Client: The target is a helix-turn-helix domain protein from Phycisphaerae, possibly just one domain of it.

Target sequence: MQSETRLPESLSNSSDLRVWPARPAAFGELLTPIEAAQYLRLDEIDAHTPASAVRTLNYWRDKRQLKATKFARRVWYRRAELDRFMELKTEQ

Starting nanobody, numbered sequentially along the chain: QVQLQESGGGLVQPGGSLRLSCTASESIDKFDFVGWYRQISGKERELVARIFIGGNAIDYSDSVKGRFTITRDNTKNTVYLQMNSLKRGDTAVYYCNAFRLVRGSYQNIWGQGTQVTVSS

Consultant: Every structure and binding outcome here is a computed prediction, not a measurement.

Client: The binder's Asp32, in CDR1, hydrogen-bonds to and rests against target Trp60, while Tyr106, in CDR3, lies against target Ile45. Before I order Asp32Ser with Tyr106Phe, do they hurt binding?

Consultant: Yes, predicted binding suffers, so the starting design remains the baseline. The variant has no reliable pose. Serine may be too short to reach Trp60, but either substitution could be responsible.

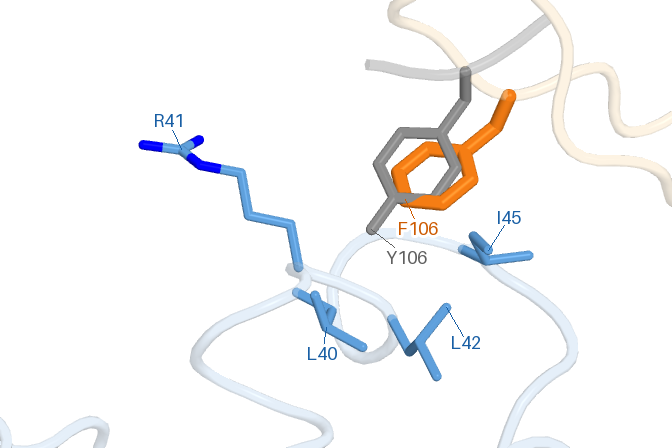
Tyr106Phe near target Leu40, Arg41, Leu42 and Ile45, with the old side chain gray, the new one orange and the target blue. Only one of the repeated predictions is pictured each time, with dashes for its possible hydrogen bonds; only those that persist from model to model count as bonds in the text.

Client: Our Arg50, in CDR2, hydrogen-bonds to the target's His48, Thr56 and Ser52 backbone, close to its like-charged Arg55. Does Arg50Asn with Tyr106Phe, beside Ile45, outperform the baseline?

Consultant: No, it is predicted to underperform, and its placement is uncertain. Asparagine removes the charge repulsion but probably cannot span the same hydrogen bonds.

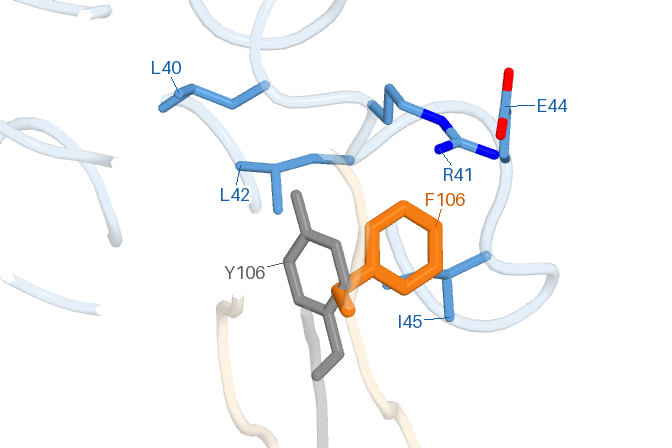
Tyr106Phe with target Leu40, Arg41, Leu42, Glu44 and Ile45.

Client: Our Asp59 forms a salt bridge with target Arg55, and Gly104 grazes target Met86. What do you expect from Asp59Pro with Gly104Ser?

Consultant: Predicted binding is impaired, with no dependable pose. Proline cannot keep the salt bridge and may distort the backbone, though the serine's share is unknown.

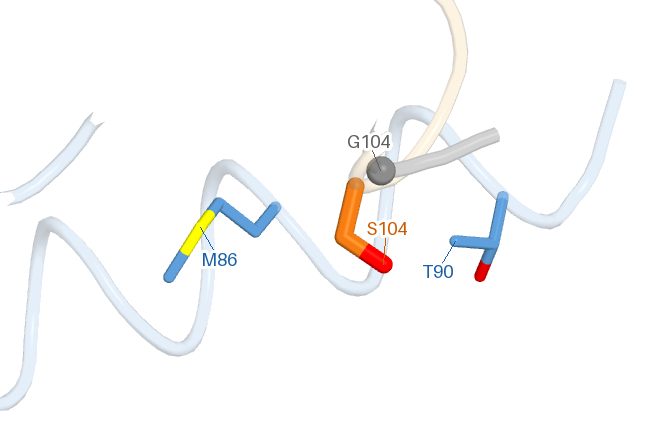
Gly104Ser laid onto the baseline pose, with target Met86 and Thr90.

Client: Would Asp32Phe, at the Trp60 contact, and Tyr106Leu, at the Ile45 contact, hurt binding?

Consultant: Yes, binding is expected to suffer, and no clear arrangement emerges. Both new side chains are hydrophobic, but phenylalanine cannot replace the aspartate's hydrogen bond, which may matter.

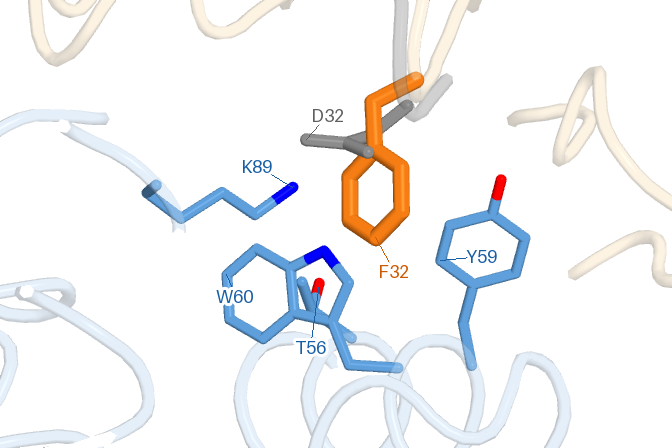
Asp32Phe laid onto the baseline pose, with target Thr56, Tyr59, Trp60 and Lys89.

Client: Our Leu101, in CDR3, nestles against target Trp60, Phe85 and Lys89. Does Leu101Gly beat the baseline when paired with Arg50Val, at the arginine bonded to His48 and Thr56?

Consultant: No, it falls behind in the prediction, without a trustworthy pose. Losing both hydrophobic packing and a polar network is a plausible cause.

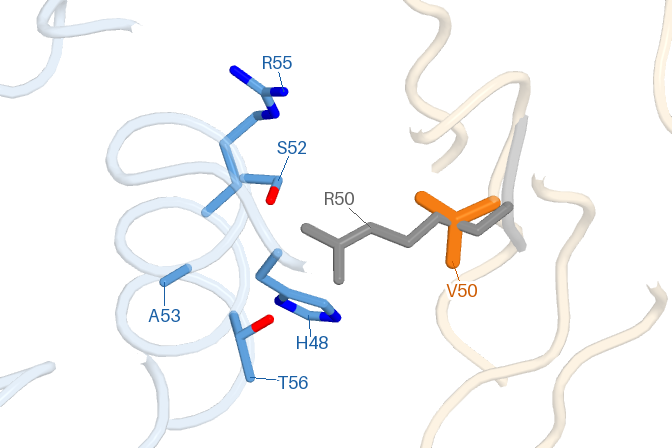
Arg50Val laid onto the baseline pose, with target His48, Ser52, Ala53, Arg55 and Thr56.

Client: Our Asn108 only brushes target Ile45 and Asp46. What is the outlook for Asn108Tyr with Arg50Asn, again at that hydrogen-bonding arginine?

Consultant: Binding is predicted to be weaker, and the docking is unresolved. Every design replacing Arg50 so far has lost ground, which suggests its reach is useful, although it never changes alone.

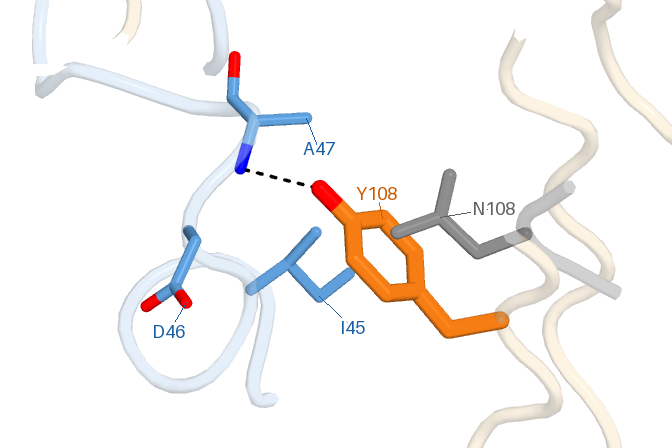
Asn108Tyr with target Ile45, Asp46 and Ala47.

Client: Our Asp32 and Leu101 both touch target Trp60. Before I order Asp32Ala with Leu101Tyr, is there a cost to binding?

Consultant: Yes, the prediction is worse, with no settled pose. Alanine gives up a hydrogen bond and tyrosine needs more room, but I cannot separate their effects.

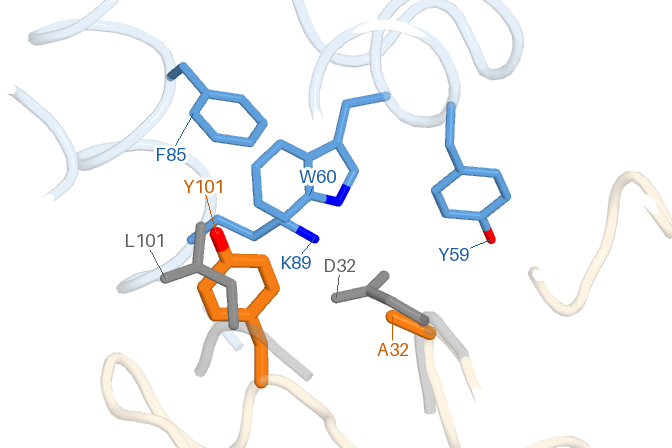
Leu101Tyr and Asp32Ala laid onto the baseline pose, with target Tyr59, Trp60, Phe85 and Lys89.

Client: Our Arg103 leans on target Thr90, and Gly104 skims Met86. Does Arg103His with Gly104Asp outperform the baseline?

Consultant: No, it is modelled to underperform, and its position is unclear. The light original contacts explain little, though a carboxylate may be unwelcome near the target's Met86 and Glu87.

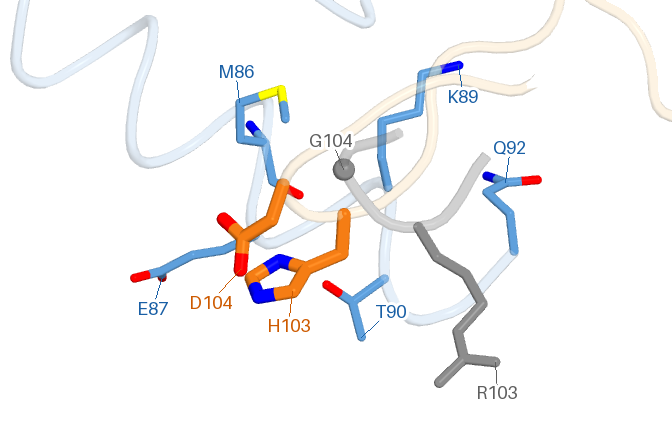
Arg103His and Gly104Asp with target Met86, Glu87, Lys89, Thr90 and Gln92.

Client: Give me the expected outcome of Leu101Asp, facing Trp60 and Phe85, with Tyr106Ile, facing Ile45.

Consultant: Binding is expected to be impaired, with no credible pose. Burying a charge against aromatic rings is usually costly, so I suspect the aspartate, without clearing the isoleucine.

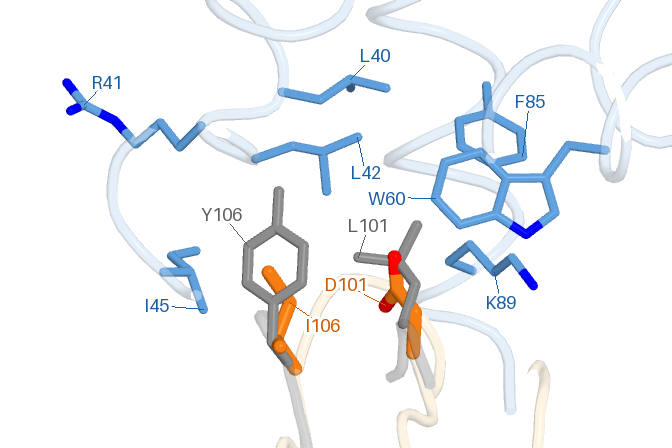
Leu101Asp and Tyr106Ile laid onto the baseline pose, with target Leu40, Arg41, Leu42, Ile45, Trp60, Phe85 and Lys89.

Client: Our Phe52 lies against the target's Thr56 and Tyr59, and our Asp59 pairs with its Arg55. Do Phe52His and Asp59Asn hurt binding?

Consultant: Yes, predicted binding drops, and the complex is poorly defined. The shapes are similar, so the more polar ring or the missing charge may be the trouble.

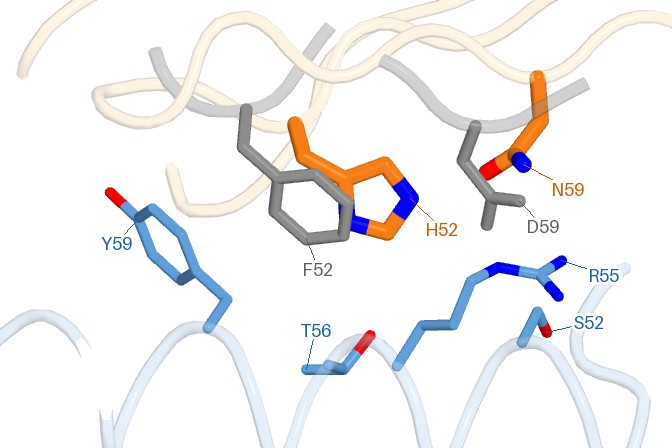
Phe52His and Asp59Asn with target Ser52, Arg55, Thr56 and Tyr59.

Client: Our Gly54, in CDR2, hydrogen-bonds through its backbone to target Tyr59. Does Gly54Phe outperform the baseline?

Consultant: Yes, by a large predicted margin, and it becomes the baseline. The backbone bond survives, the ring settles against target Tyr59 and Lys63, and our Asp32 gains a salt bridge to Lys63. The ring probably covers aromatic and aliphatic surface that glycine leaves bare.

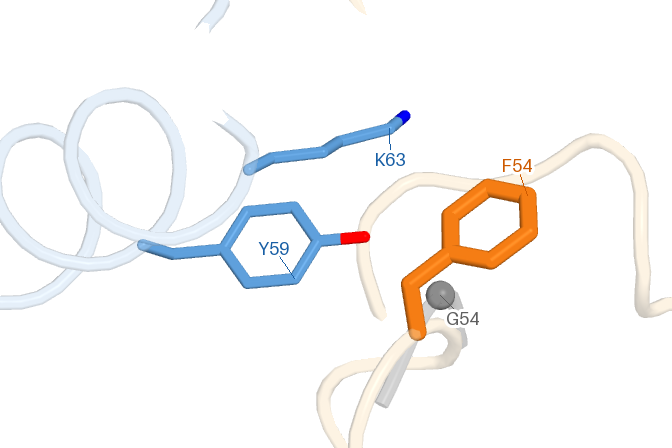
Gly54Phe with target Tyr59 and Lys63.

Client: Our Phe33 rests on target His48, and Leu101 now touches Trp60, Phe85, Met86 and Lys89. What should I expect from Phe33Met with Leu101Gln?

Consultant: Binding is predicted to be much weaker, with no reliable placement. Methionine lacks a flat ring to set against His48, and glutamine brings an amide into a greasy patch. Either could contribute.

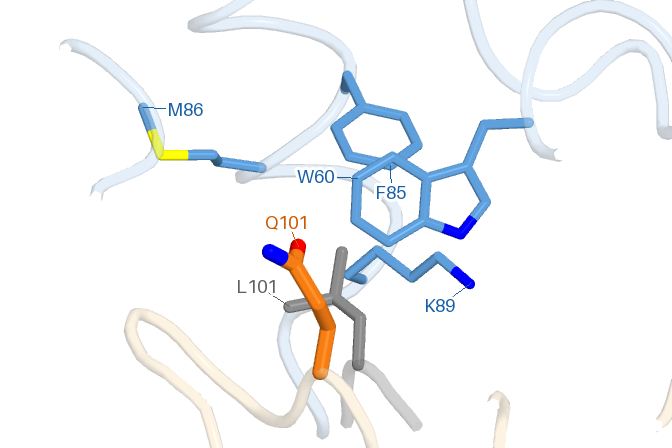
Leu101Gln with target Trp60, Phe85, Met86 and Lys89.

Client: Our Ile53 makes glancing contact with target Tyr59. Would Ile53Met hurt binding together with Leu101Phe, in that Trp60 patch?

Consultant: Yes, predicted binding suffers badly, and the pose is uncertain. Both substitutions stay hydrophobic, so shape may be the issue in this version of the loops.

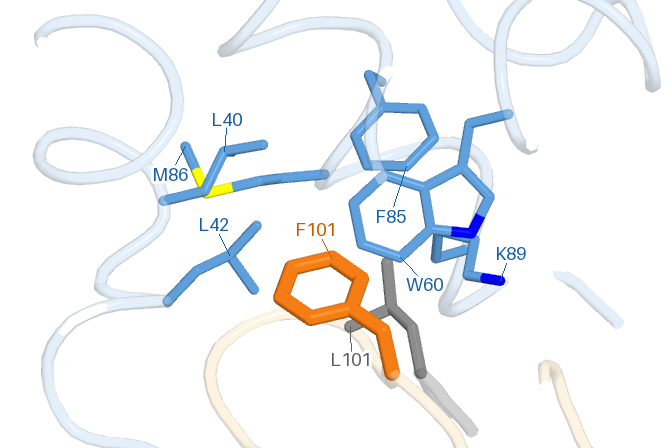
Leu101Phe with target Leu40, Leu42, Trp60, Phe85, Met86 and Lys89.

Client: Does Leu101Tyr alone, at the same patch, outperform the baseline?

Consultant: No, it is predicted to do far worse. Yet tyrosine keeps leucine's partners, reaches target Leu40 and Leu42, and hydrogen-bonds to the Leu40 backbone. Our Asp32 swaps its salt bridge from target Lys63 to Lys89. These contacts do not readily explain the loss.

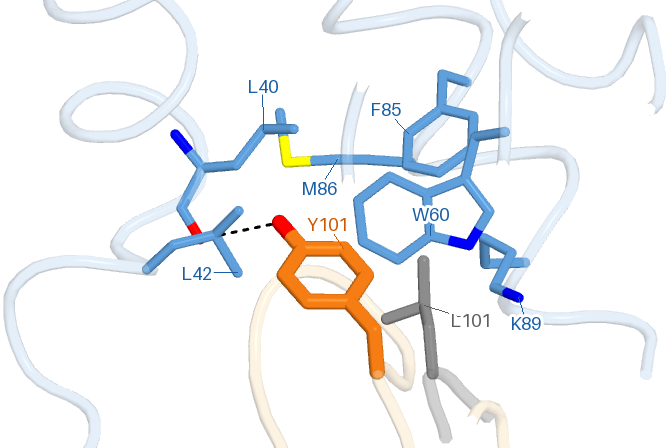
Leu101Tyr with target Leu40, Leu42, Trp60, Phe85, Met86 and Lys89.

Client: Our Asn56 has no steady contact. Tyr106 now hydrogen-bonds to the target's Leu40 backbone and touches Leu42 and Ile45. What is the forecast for Asn56Gly with Tyr106Pro?

Consultant: Predicted binding improves, and this becomes the baseline. The pose shifts: proline sits against target Arg41 and Ile45, and glycine grazes target Tyr59. Our Ala57 meets Tyr59 as Asp32 and Phe54 lose their packing there. Phe54 reaches target Gln65, and Asp32 trades Lys63 for Lys89. Proline may stiffen CDR3 while glycine eases the CDR2 turn, but neither is isolated.

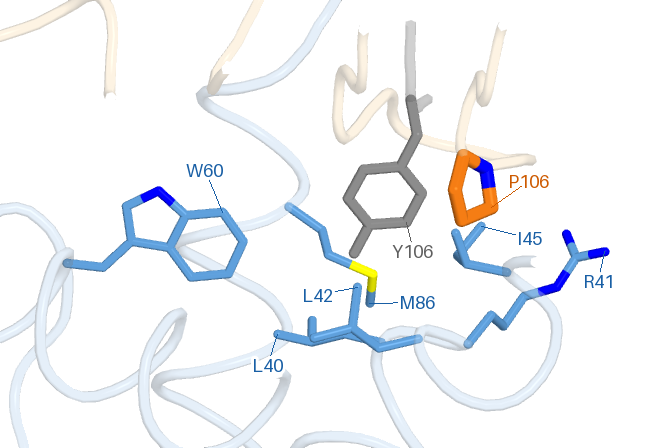
Tyr106Pro with target Leu40, Arg41, Leu42, Ile45, Trp60 and Met86.

Client: Our Asp32 now touches Trp60 and pairs with Lys89, while Leu101 contacts Leu40, Trp60, Phe85 and Lys89. Before I order Asp32Leu with Leu101Trp, do they hurt binding?

Consultant: Yes, the predicted loss is large, and no convincing pose remains. Leucine cannot make the salt bridge, and tryptophan may be too bulky.

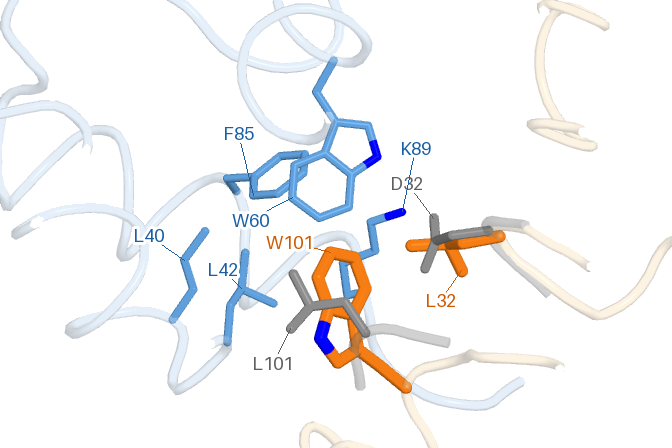
Leu101Trp and Asp32Leu laid onto the baseline pose, with target Leu40, Leu42, Trp60, Phe85 and Lys89.

Client: Our Phe52 covers the target's Thr56 and Tyr59, and Phe99 covers its Leu42 and Ile45. Does Phe52His with Phe99His beat the baseline?

Consultant: No, it is expected to fall far short, with the docking in doubt. These largely nonpolar surfaces probably suit phenylalanine better than a smaller, polar ring.

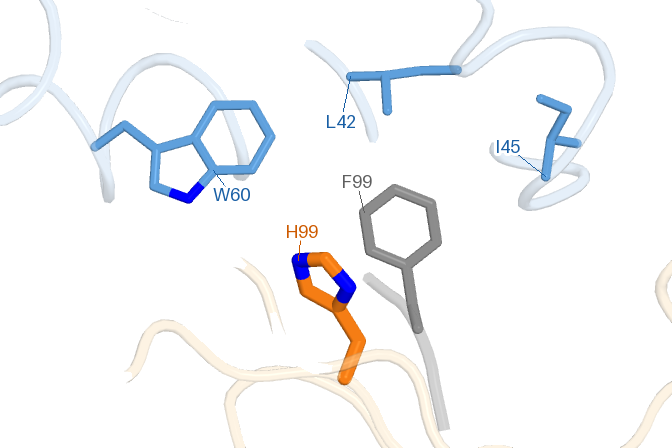
Phe99His with target Leu42, Ile45 and Trp60.

Client: Our Arg103 shares a backbone hydrogen bond with target Lys89 and leans on Thr90, while Ser105 brushes target Arg41. Give me the expected outcome of Arg103Asn with Ser105Gly.

Consultant: Binding is expected to improve, so both enter the baseline. Asparagine lightly touches Met86 and Lys89, and glycine still brushes Arg41. Our Phe99 gains target His48, while Leu101 loses Lys89. The contacts offer little explanation, though asparagine and glycine both suit tight turns.

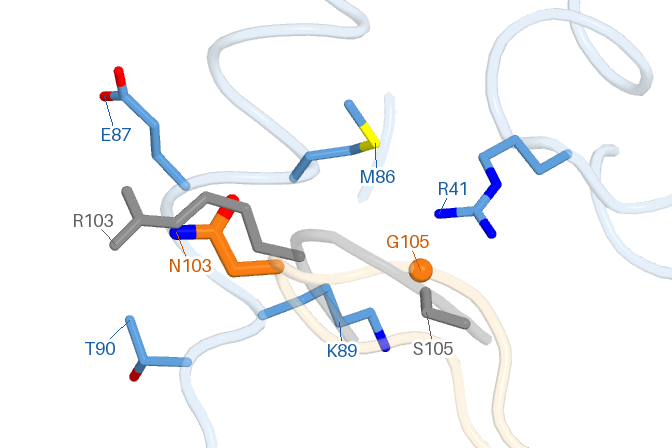
Arg103Asn and Ser105Gly with target Arg41, Met86, Glu87, Lys89 and Thr90.

Client: Our Leu101 now touches Leu40, Trp60 and Phe85, and the Gly104 backbone hydrogen-bonds to target Arg41. Would Leu101Tyr with Gly104Tyr hurt binding?

Consultant: No, the pair is predicted to help and becomes the baseline. Tyr101 hydrogen-bonds to the Leu40 backbone and adds Leu42, Met86 and Lys89 to leucine's partners. Tyr104 keeps the Arg41 bond and rests on Met86. Our Asp32 takes up packing and a backbone hydrogen bond with target Tyr59, which Ala57 leaves, and Arg50 gains a hydrogen bond to target Ser52.

Leu101Tyr alone was a large predicted loss earlier, so context seems decisive. Tyr106 then bonded to the Leu40 backbone too, and replacing it may have freed the site. Alternatively, Tyr104 may supply the gain.

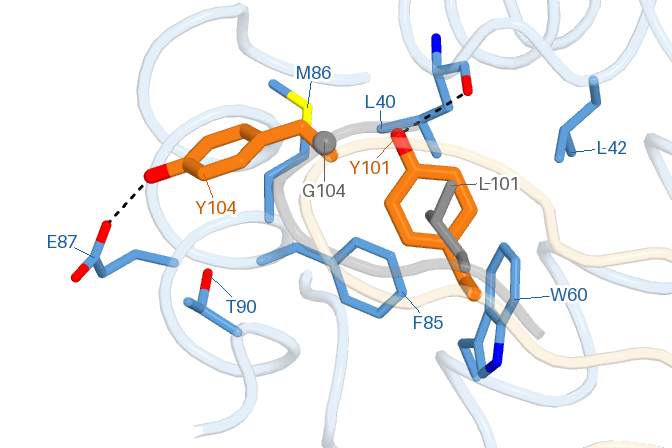
Leu101Tyr and Gly104Tyr with target Leu40, Leu42, Trp60, Phe85, Met86, Glu87 and Thr90.

Client: Which design is best overall?

Consultant: That one, carrying Gly54Phe, Asn56Gly, Leu101Tyr, Arg103Asn, Gly104Tyr, Ser105Gly and Tyr106Pro. It is predicted to bind far better than the start, and its modelled interface is confident.

Final sequence: QVQLQESGGGLVQPGGSLRLSCTASESIDKFDFVGWYRQISGKERELVARIFIFGGAIDYSDSVKGRFTITRDNTKNTVYLQMNSLKRGDTAVYYCNAFRYVNYGPQNIWGQGTQVTVSS

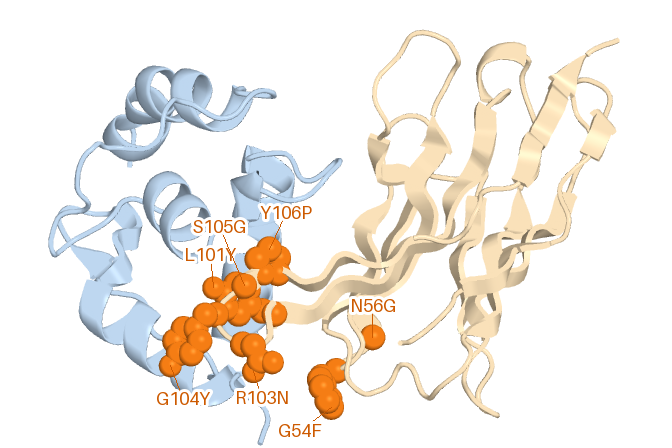
The whole final complex, with the target pale blue, the binder pale orange and side chains that differ from the start as orange spheres.

Client: What does this target want from a binder?

Consultant: The predictions favor aromatic cover on two surfaces. In CDR2, Phe52 and Phe54 cover the target's Thr56, Tyr59 and Lys63, with Gly54Phe the only gain traced to a single substitution. In CDR3, Phe99 and Tyr101 occupy the hydrophobic patch around target Leu42 and Trp60, flanked by Tyr104 on Met86 and Pro106 on Arg41 and Ile45. Tyrosine at 101 is favored only alongside Tyr104 in the remodelled loop, and otherwise leucine is the safer choice.

They also favor keeping the binder's polar anchors: Asp32 for target Trp60 and Lys89, the long Arg50 for target Ser52 and Thr56, and Asp59 for target Arg55. They disfavor designs that remove those anchors, put histidine at 52 or 99, or place glycine, aspartate, glutamine or tryptophan at 101. Those warnings come from paired substitutions, so each is provisional.